The target is a bacterial phytanoyl-CoA dioxygenase: MPKVLTKKQIKQYHDEGFVFPIRIMSKDEALAIAAKIENAEKLYPEEMHAENRNNLHLSFSFLDKLVHNKVVVDVMEDLLGPDLALWATVMFIKEPSSEHYVSWHQDATYMGMNANRFATPWISLSTCNRETGCMTMIPGNHLQEILSHEDTFDNDNILTRGQVIKNVDESLGVDLILEPGEMSIHSGTVVHASKPNRSNNRRVGFALQSYMPPDIKQVVGKNIWTHVRGKQRSDPDGMTLDRPKYDMDPNTVAQRKIANKNLARILYKDSDLKRNY

The starting design is a 67-residue minibinder: MELTLTEEDRRELRALMREAMRRGRGSYSNFLEIIRDYFRRKHGIDASEEEAEDLFAQLLNAFFFSS

Predicted structure:
Amino acid sequence: MPKVLTKKQIKQYHDEGFVFPIRIMSKDEALAIAAKIENAEKLYPEEMHAENRNNLHLSFSFLDKLVHNKVVVDVMEDLLGPDLALWATVMFIKEPSSEHYVSWHQDATYMGMNANRFATPWISLSTCNRETGCMTMIPGNHLQEILSHEDTFDNDNILTRGQVIKNVDESLGVDLILEPGEMSIHSGTVVHASKPNRSNNRRVGFALQSYMPPDIKQVVGKNIWTHVRGKQRSDPDGMTLDRPKYDMDPNTVAQRKIANKNLARILYKDSDLKRNY
Amino acid sequence: MELTLTEEDRRELRALMREAMRRGRGSYSNFLEIIRDYFRRKHGIDASEEEAEDLFAQLLNAFFFSS
Repeated sequence: MPKVLTKKQIKQYHDEGFVFPIRIMSKDEALAIAAKIENAEKLYPEEMHAENRNNLHLSFSFLDKLVHNKVVVDVMEDLLGPDLALWATVMFIKEPSSEHYVSWHQDATYMGMNANRFATPWISLSTCNRETGCMTMIPGNHLQEILSHEDTFDNDNILTRGQVIKNVDESLGVDLILEPGEMSIHSGTVVHASKPNRSNNRRVGFALQSYMPPDIKQVVGKNIWTHVRGKQRSDPDGMTLDRPKYDMDPNTVAQRKIANKNLARILYKDSDLKRNY
Repeated sequence: MELTLTEEDRRELRALMREAMRRGRGSYSNFLEIIRDYFRRKHGIDASEEEAEDLFAQLLNAFFFSS
């Protein structure tokens, strides 16, 4: 029996490649976390720099608590089974009146895994709607092969290297409207994008990118995982990332540097193929 | 404290890396060399390969998972 999700929600996830909204905390709790993020940006401007927002759960214990939130993990168990590790986290912030957008893509394209059975909760810590630049998903395309991605060099496209899937039928898109304290979950192969934030308020989302069972293996580069529940992964060599004991724990700040270097090597495999060079 | 990036460093490196990408030279190793050459020219620092990797990881969201 599922712990949190209904059978209908589980079916929707498998049929469409995403499910939303799922309440995981109160609106006030989520806004308090957003305030902690803003404070950390002031206190630690290099650690939380806009260009340095991967794996922040290793630097800040209040973000680590989201990775291990019981409701989040129970939901992920409902979808993926009892043995869970986390690949990385990514903080997605769209500033007010920004031209920044995220082009159409599939996450699996850049993660370098041997299978696509992984899932990403996206936790909204602000109002997330069409005006603020919510995600848009194309239902059901996650059952198709990975589509061709092309590099672009549009400064407003905030997906790395500006990669984009061409010829997406946007009329099929579903906008993932979320209130603070709600999350969506999307599969590694669902085609999705987001539009600019045209509001006067920050749009703040925390992506847990991605939970997966231990049978899914890294085949491009190397990664050290955050253990979450159940059986620990045997790769690499049984190693896992530590949890921070407090904000800016020097042990896990150092591990974040290693994790982010590993991530950069994984993400840029295609750049080497395009070294024309 | 390890090597860090000022806002000017970030702006200049973004420009250099985007130009390299436009010219088909957007490889991981070329990005590291861009960083090492920039730090030598701008700051008089001969960054190691490991230090350049650390600096690149601090820029990662300018080029991947950018917001």

The binder has three helices and a C-terminal tail. Helix 1 faces target loops around His49, Glu51 and Asn155. Helices 2 and 3 meet a helical stretch of the target that offers both positive charge (Lys261, Arg265) and nonpolar surface (Ala264, Leu267, Tyr268), while the tail reaches toward target Phe92. All structures and outcomes here are computed rather than measured, so every statement about binding is a prediction. The best design so far serves as the template for each mutant.

## Mutant 1: positions 57, 58 and 61

With alanine 57 to isoleucine, glutamine 58 to alanine and asparagine 61 to arginine, the binder is predicted to perform far worse than the template. In helix 3, Ala57 sits against target Asn260 and Lys261, while Gln58 is peripheral. Asn61, in the tail, hydrogen bonds to target Glu51, Arg53 and Asn54. The mutant cannot be placed reliably, so crowding by the larger side chains at 57 or 61 is only a guess.

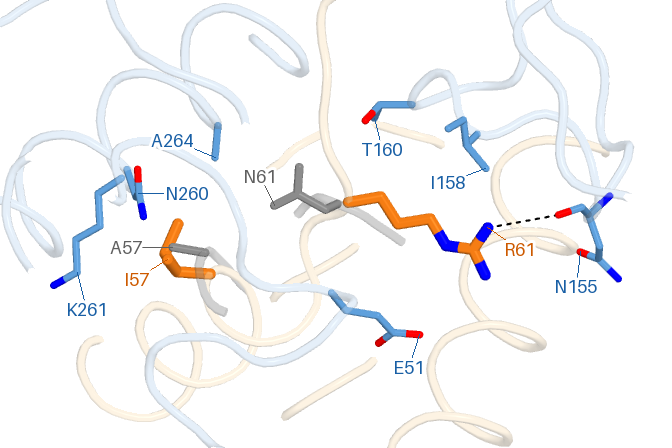
Asparagine 61 to arginine and alanine 57 to isoleucine, with old side chains gray, new ones orange, and target residues including Glu51, Asn260 and Lys261 blue. These views use one predicted model apiece and draw its polar contacts as dashes; some don't hold up in repeat predictions, and the text doesn't count them.

## Mutant 2: positions 24 and 53

Once glycine 24 to arginine and glutamate 53 to asparagine are introduced, the predicted interaction is severely undermined. Glu53 in helix 3 forms a salt bridge with target Arg265, which a neutral amide cannot reproduce. Gly24 has no consistent contact, though its flexibility may matter to its loop. No dependable pose emerges, and either substitution could be responsible.

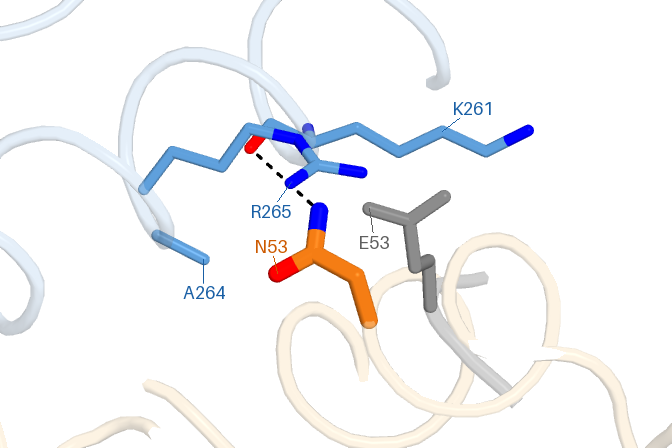
Glutamate 53 to asparagine beside target Lys261, Ala264 and Arg265.

## Mutant 3: positions 53 and 61

Glutamate 53 to aspartate with asparagine 61 to threonine is predicted to be strongly affinity-lowering. Aspartate keeps the charge but is a carbon shorter, so it may not reach target Arg265. Threonine branches close to the backbone and might distort the tail where it bonds to target Glu51, Arg53 and Asn54. The mutant's placement is too uncertain to check either idea.

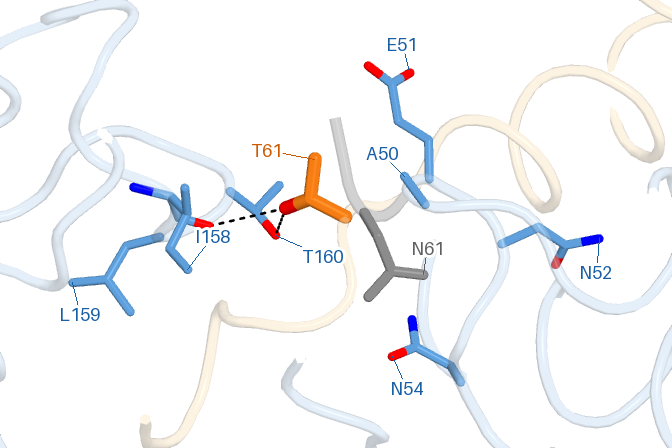
Asparagine 61 to threonine near target Glu51, Asn54 and Thr160.

## Mutant 4: position 10

The modeled interaction of the arginine 10 to tyrosine mutant loses strength against the template. From helix 1, Arg10 forms salt bridges with target Glu46 and Glu51 and hydrogen bonds to His49. There is no trustworthy pose for the mutant, but removing a positive charge from this acidic neighborhood is a likely cause.

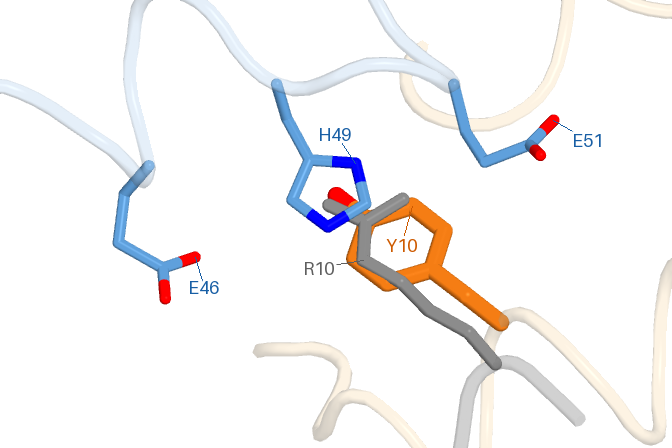
Arginine 10 to tyrosine with target Glu46, His49 and Glu51.

## Mutant 5: position 67

The modeled complex suggests that serine 67 to isoleucine tightens binding. The binder's terminal serine rests on target Phe92, whereas isoleucine lies against target Trp87, Asp107, Tyr110, Met111, Gln209 and Leu267. Burying a larger hydrophobic group among these mostly nonpolar side chains probably outweighs a lost contact between binder Met21 and target Arg161. This mutant becomes the template.

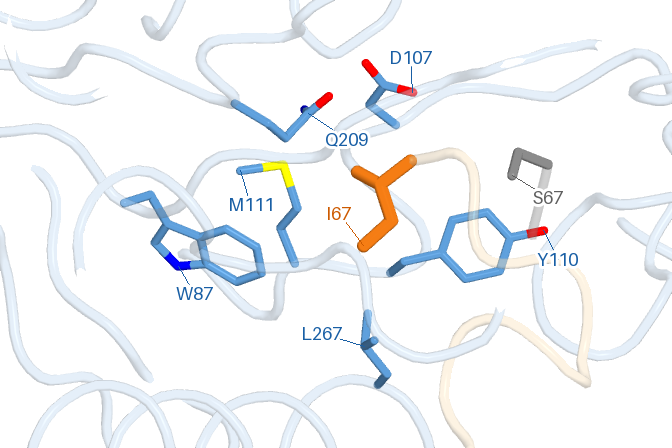
Serine 67 to isoleucine among target Trp87, Tyr110, Met111 and Leu267, with the old binder laid onto the new pose.

## Mutant 6: positions 54 and 59

The form carrying aspartate 54 to tyrosine and leucine 59 to lysine is expected to perform far worse than the template. Both sit in helix 3. Tyrosine cannot replace the salt bridge from Asp54 to target Lys261. Leu59 only grazes target Glu51, so any harm from lysine might come through the binder's own packing. The model finds no convincing arrangement for this complex.

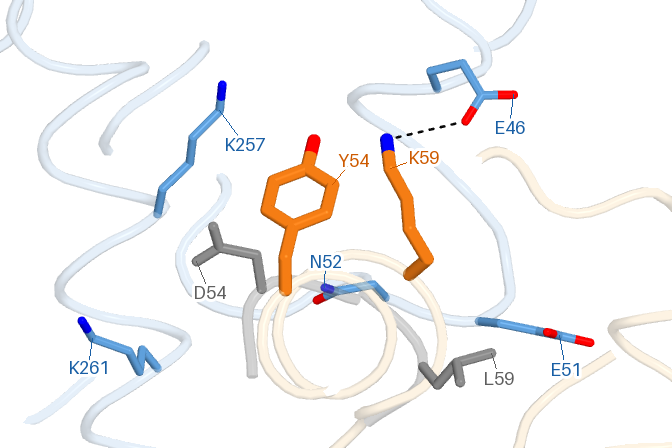
Leucine 59 to lysine and aspartate 54 to tyrosine near target Glu51, Lys257 and Lys261.

## Mutant 7: positions 59, 61 and 64

Once leucine 59 to methionine, asparagine 61 to serine and phenylalanine 64 to methionine are made, the computed interaction is strengthened. Position 59 stays peripheral. In the tail, Ser61 retains the hydrogen bonds of asparagine and adds one to the backbone of target Glu51. Phe64 only brushes target Ile158, Leu159 and Thr160 in the template, while the flexible Met64 settles against target Asn54 and Leu267.

Elsewhere, binder Arg10, Phe63 and Ile67 gain contacts with target Glu46, Tyr268 and Phe92, respectively. The tail seems to fit better, though no single substitution can take the credit. All three are carried forward.

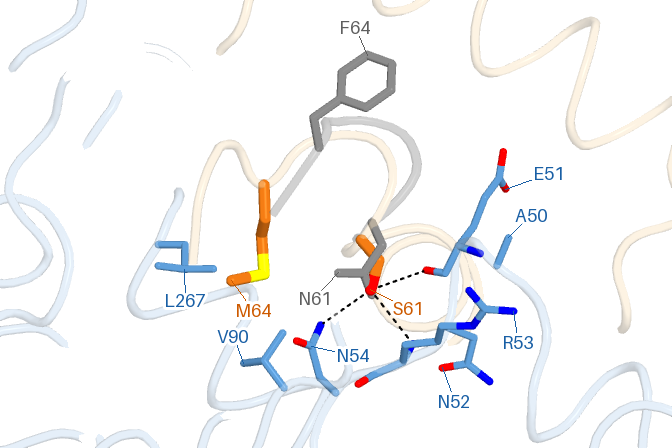
Asparagine 61 to serine and phenylalanine 64 to methionine with target Glu51, Arg53, Asn54 and Leu267.

## Mutant 8: positions 7, 28 and 60

The combination of glutamate 7 to lysine, tyrosine 28 to asparagine and leucine 60 to glutamine is predicted to lower affinity sharply. Tyr28 in helix 2 and Leu60 at the start of the tail cover the target surface around Ala264 and Tyr268, which polar amides probably suit poorly. Glu7 in helix 1 hydrogen bonds to target His49 but lies near the like-charged Glu46, so lysine could help or hurt there. The mutant has no reliable pose.

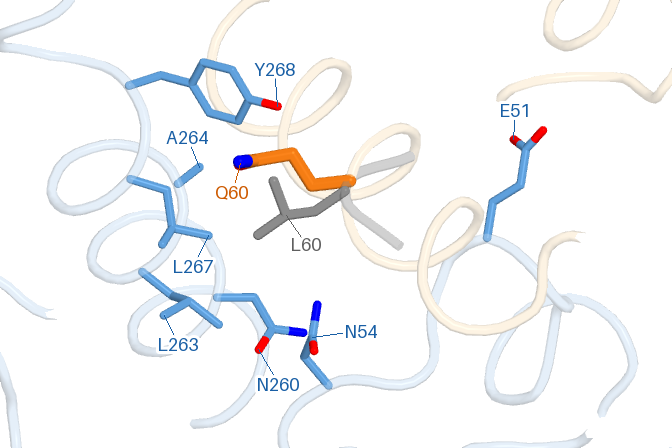
Leucine 60 to glutamine near target Leu263, Ala264, Leu267 and Tyr268, with the mutant laid onto the template's pose.

## Mutant 9: positions 27 and 58

With serine 27 to glycine and glutamine 58 to methionine, the modeled interaction gains strength over the template. Neither does much directly: loop position 27 goes from no steady contact to skimming target Tyr268, Lys269 and Asp270, and position 58 stays on the fringe of target Glu51 and Asn52. However, binder Tyr28 and Ser29 gain hydrogen bonds to target Asp270, while Ser61 loses its added bond to target Glu51. Glycine may let the start of helix 2 move closer, although it is not tested alone. Both substitutions join the template.

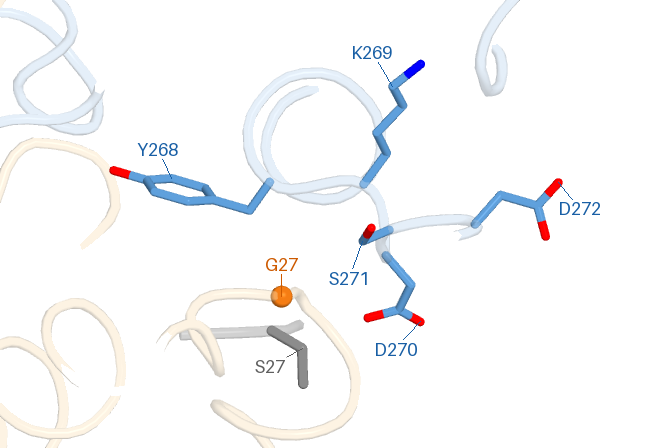
Serine 27 to glycine beside target Tyr268, Lys269 and Asp270.

## Mutant 10: positions 14 and 22

The modeled complex suggests that arginine 14 to alanine with arginine 22 to tyrosine loosens binding. Both are in helix 1. Alanine gives up packing and a salt bridge with target Glu51, while position 22 leans on target Phe153 with either side chain. Binder Glu7 also loses its hydrogen bond to target His49, though the Leu60 backbone gains one to target Tyr268. The missing salt bridge is a plausible culprit.

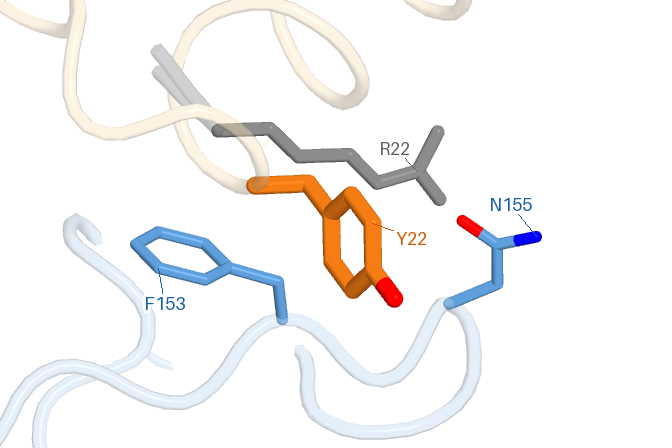
Arginine 22 to tyrosine beside target Phe153 and Asn155.

## Mutant 11: positions 18 and 53

The form with arginine 18 to lysine and glutamate 53 to asparagine is predicted to perform worse than the template. Arg18 in helix 1 packs against and hydrogen bonds to target Asn155, which lysine scarcely reaches. Asn53 touches target Lys261 but lacks the salt bridge to Arg265. A new hydrogen bond from binder Tyr28 to that arginine apparently does not make up for these losses.

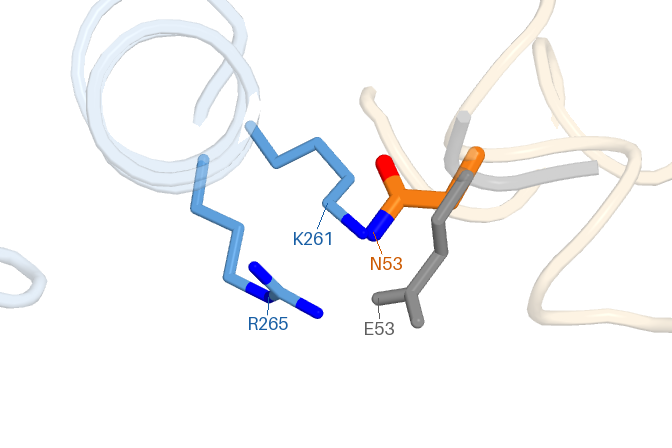
Glutamate 53 to asparagine with target Lys261 and Arg265.

## Mutant 12: positions 2, 7 and 28

Once glutamate 2 to lysine, glutamate 7 to isoleucine and tyrosine 28 to lysine are made, the predicted interaction is badly undermined. Near the N-terminus, Glu2 pairs with target Lys257, and Glu7 hydrogen bonds to target His49. Tyr28 lies across target Ala264, Arg265 and Tyr268. Isoleucine's side chain cannot hydrogen bond, and the new lysines may be repelled by this basic surface, but there is no credible pose to confirm it.

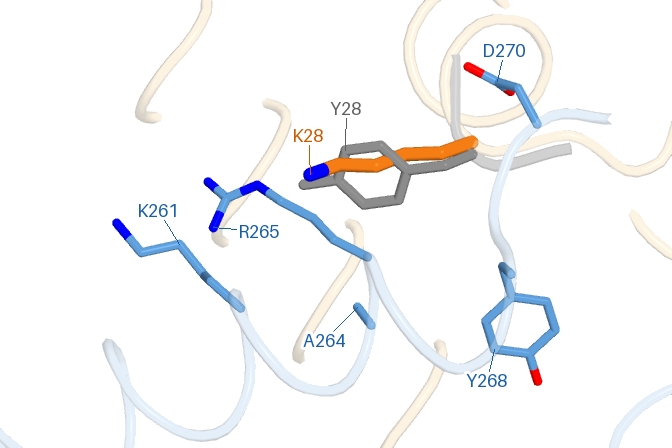
Tyrosine 28 to lysine near target Ala264, Arg265 and Tyr268, with the mutant laid onto the template's pose.

## Mutant 13: position 54

Aspartate 54 to lysine is predicted to be affinity-lowering. Asp54 forms a salt bridge with target Lys261, while Lys54 finds no lasting partner. Because the substitution stands alone, it is good evidence that this spot on helix 3 prefers an acid, consistent with the tyrosine result in mutant 6.

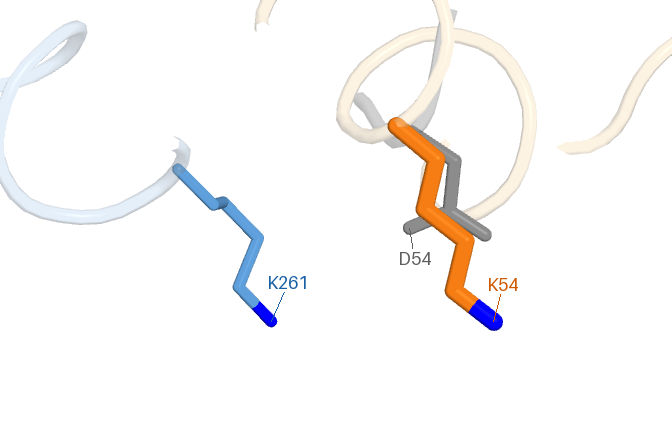
Aspartate 54 to lysine with target Lys261.

## Mutant 14: positions 53 and 66

With glutamate 53 to histidine and serine 66 to aspartate, the computed interaction loses a great deal of strength against the template. His53 trades the salt bridge with target Arg265 for local packing and a hydrogen bond to the backbone of target Lys261. In the tail, Ser66 lightly touches the target around Phe92 and Tyr110, whereas Asp66 only skims target Lys94 and Val102.

Binder Glu50 and Ser29 gain polar contacts, but Tyr28 loses its packing on target Ala264 and Arg265 and its backbone bond to Tyr268. That shift, the lost salt bridge or a charge near nonpolar surface could each contribute.

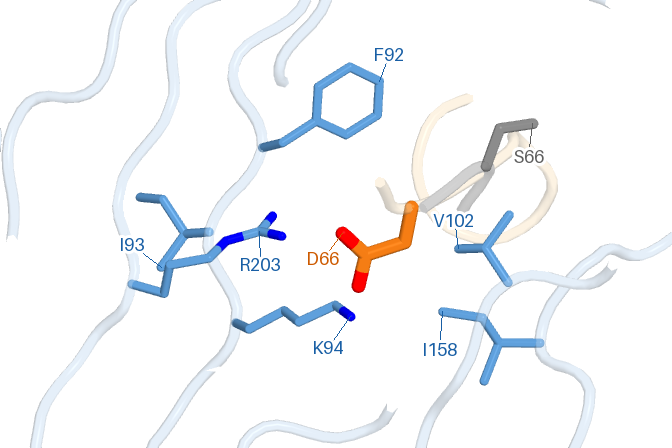
Serine 66 to aspartate near target Phe92, Lys94 and Val102, with the old binder laid onto the new pose.

## Mutant 15: position 62

The modeled complex suggests that alanine 62 to leucine loosens binding. This tail residue rests against target Glu51 before and after, so the contacts do not explain the result. A bulky nonpolar group may simply be a poor neighbor for the glutamate.

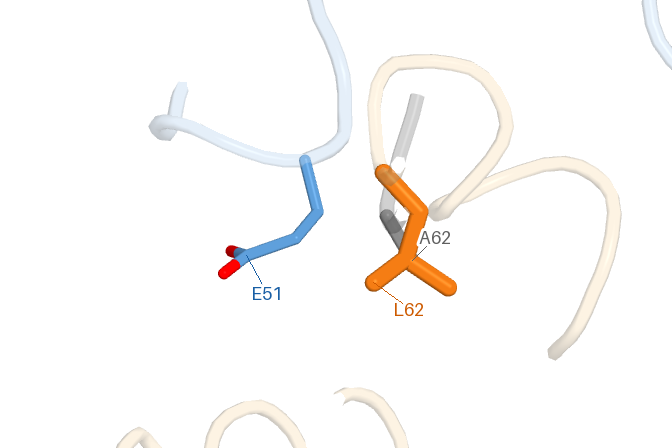
Alanine 62 to leucine beside target Glu51.

## Mutant 16: position 60

The leucine 60 to isoleucine form is predicted to perform on a par with the template. Isoleucine keeps the backbone hydrogen bond with target Glu51 and the packing against target Asn54, Asn260, Leu263, Ala264 and Leu267. Contact with target Tyr268 changes from packing to a backbone hydrogen bond, and binder Ile67 picks up target Val102. Similar size and hydrophobicity seem sufficient here. The template keeps leucine.

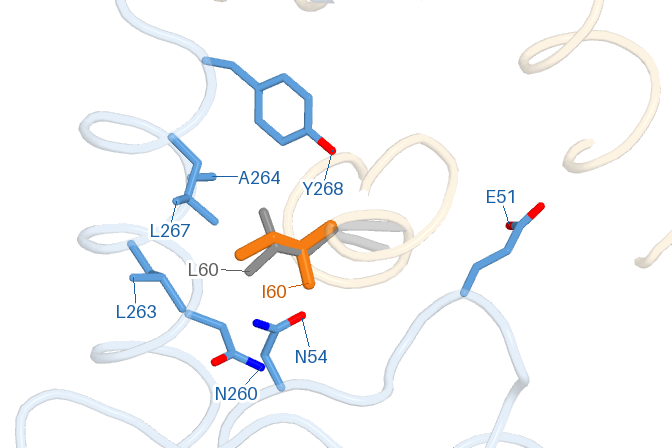
Leucine 60 to isoleucine among target Glu51, Leu263, Leu267 and Tyr268.

## What this target wants

The best design is mutant 9, which is predicted to bind far better than the start. It carries serine 27 to glycine, glutamine 58 to methionine, leucine 59 to methionine, asparagine 61 to serine, phenylalanine 64 to methionine and serine 67 to isoleucine.

Its sequence is: MELTLTEEDRRELRALMREAMRRGRGGYSNFLEIIRDYFRRKHGIDASEEEAEDLFAMMLSAFMFSI

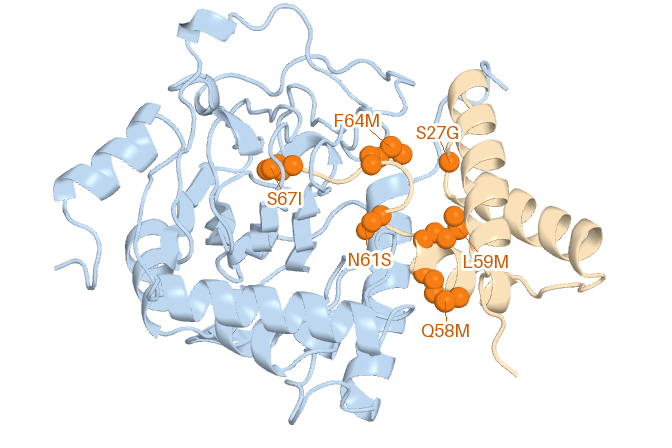
The whole final complex, with the target pale blue, the binder pale orange and the side chains that differ from the start as orange spheres.

The predictions favor matched charges on both sides of the site. Binder arginines at 10 and 14 face target Glu51, and binder acids at 53 and 54 face target Arg265 and Lys261. Single substitutions support this at 10 and 54, while the evidence for 14 and 53, and for Arg18 beside target Asn155, comes only from combinations.

They also favor nonpolar cover around target Ala264, Leu267 and Tyr268, with tyrosine at binder position 28 and leucine or isoleucine at 60. Isoleucine is preferred to serine at 67, although its partners shift between models and it ends up against target Phe92. Glycine at 27, a small hydrogen-bonding serine at 61 and a flexible methionine at 64 belong to favorable combinations, without being tested individually.

The predictions argue against removing or reversing the paired charges, putting polar side chains in place of Tyr28 and Leu60, and adding bulk at 62. Larger residues at 57 and 61 and an acid at 66 are also suspect, though each appears only alongside other substitutions.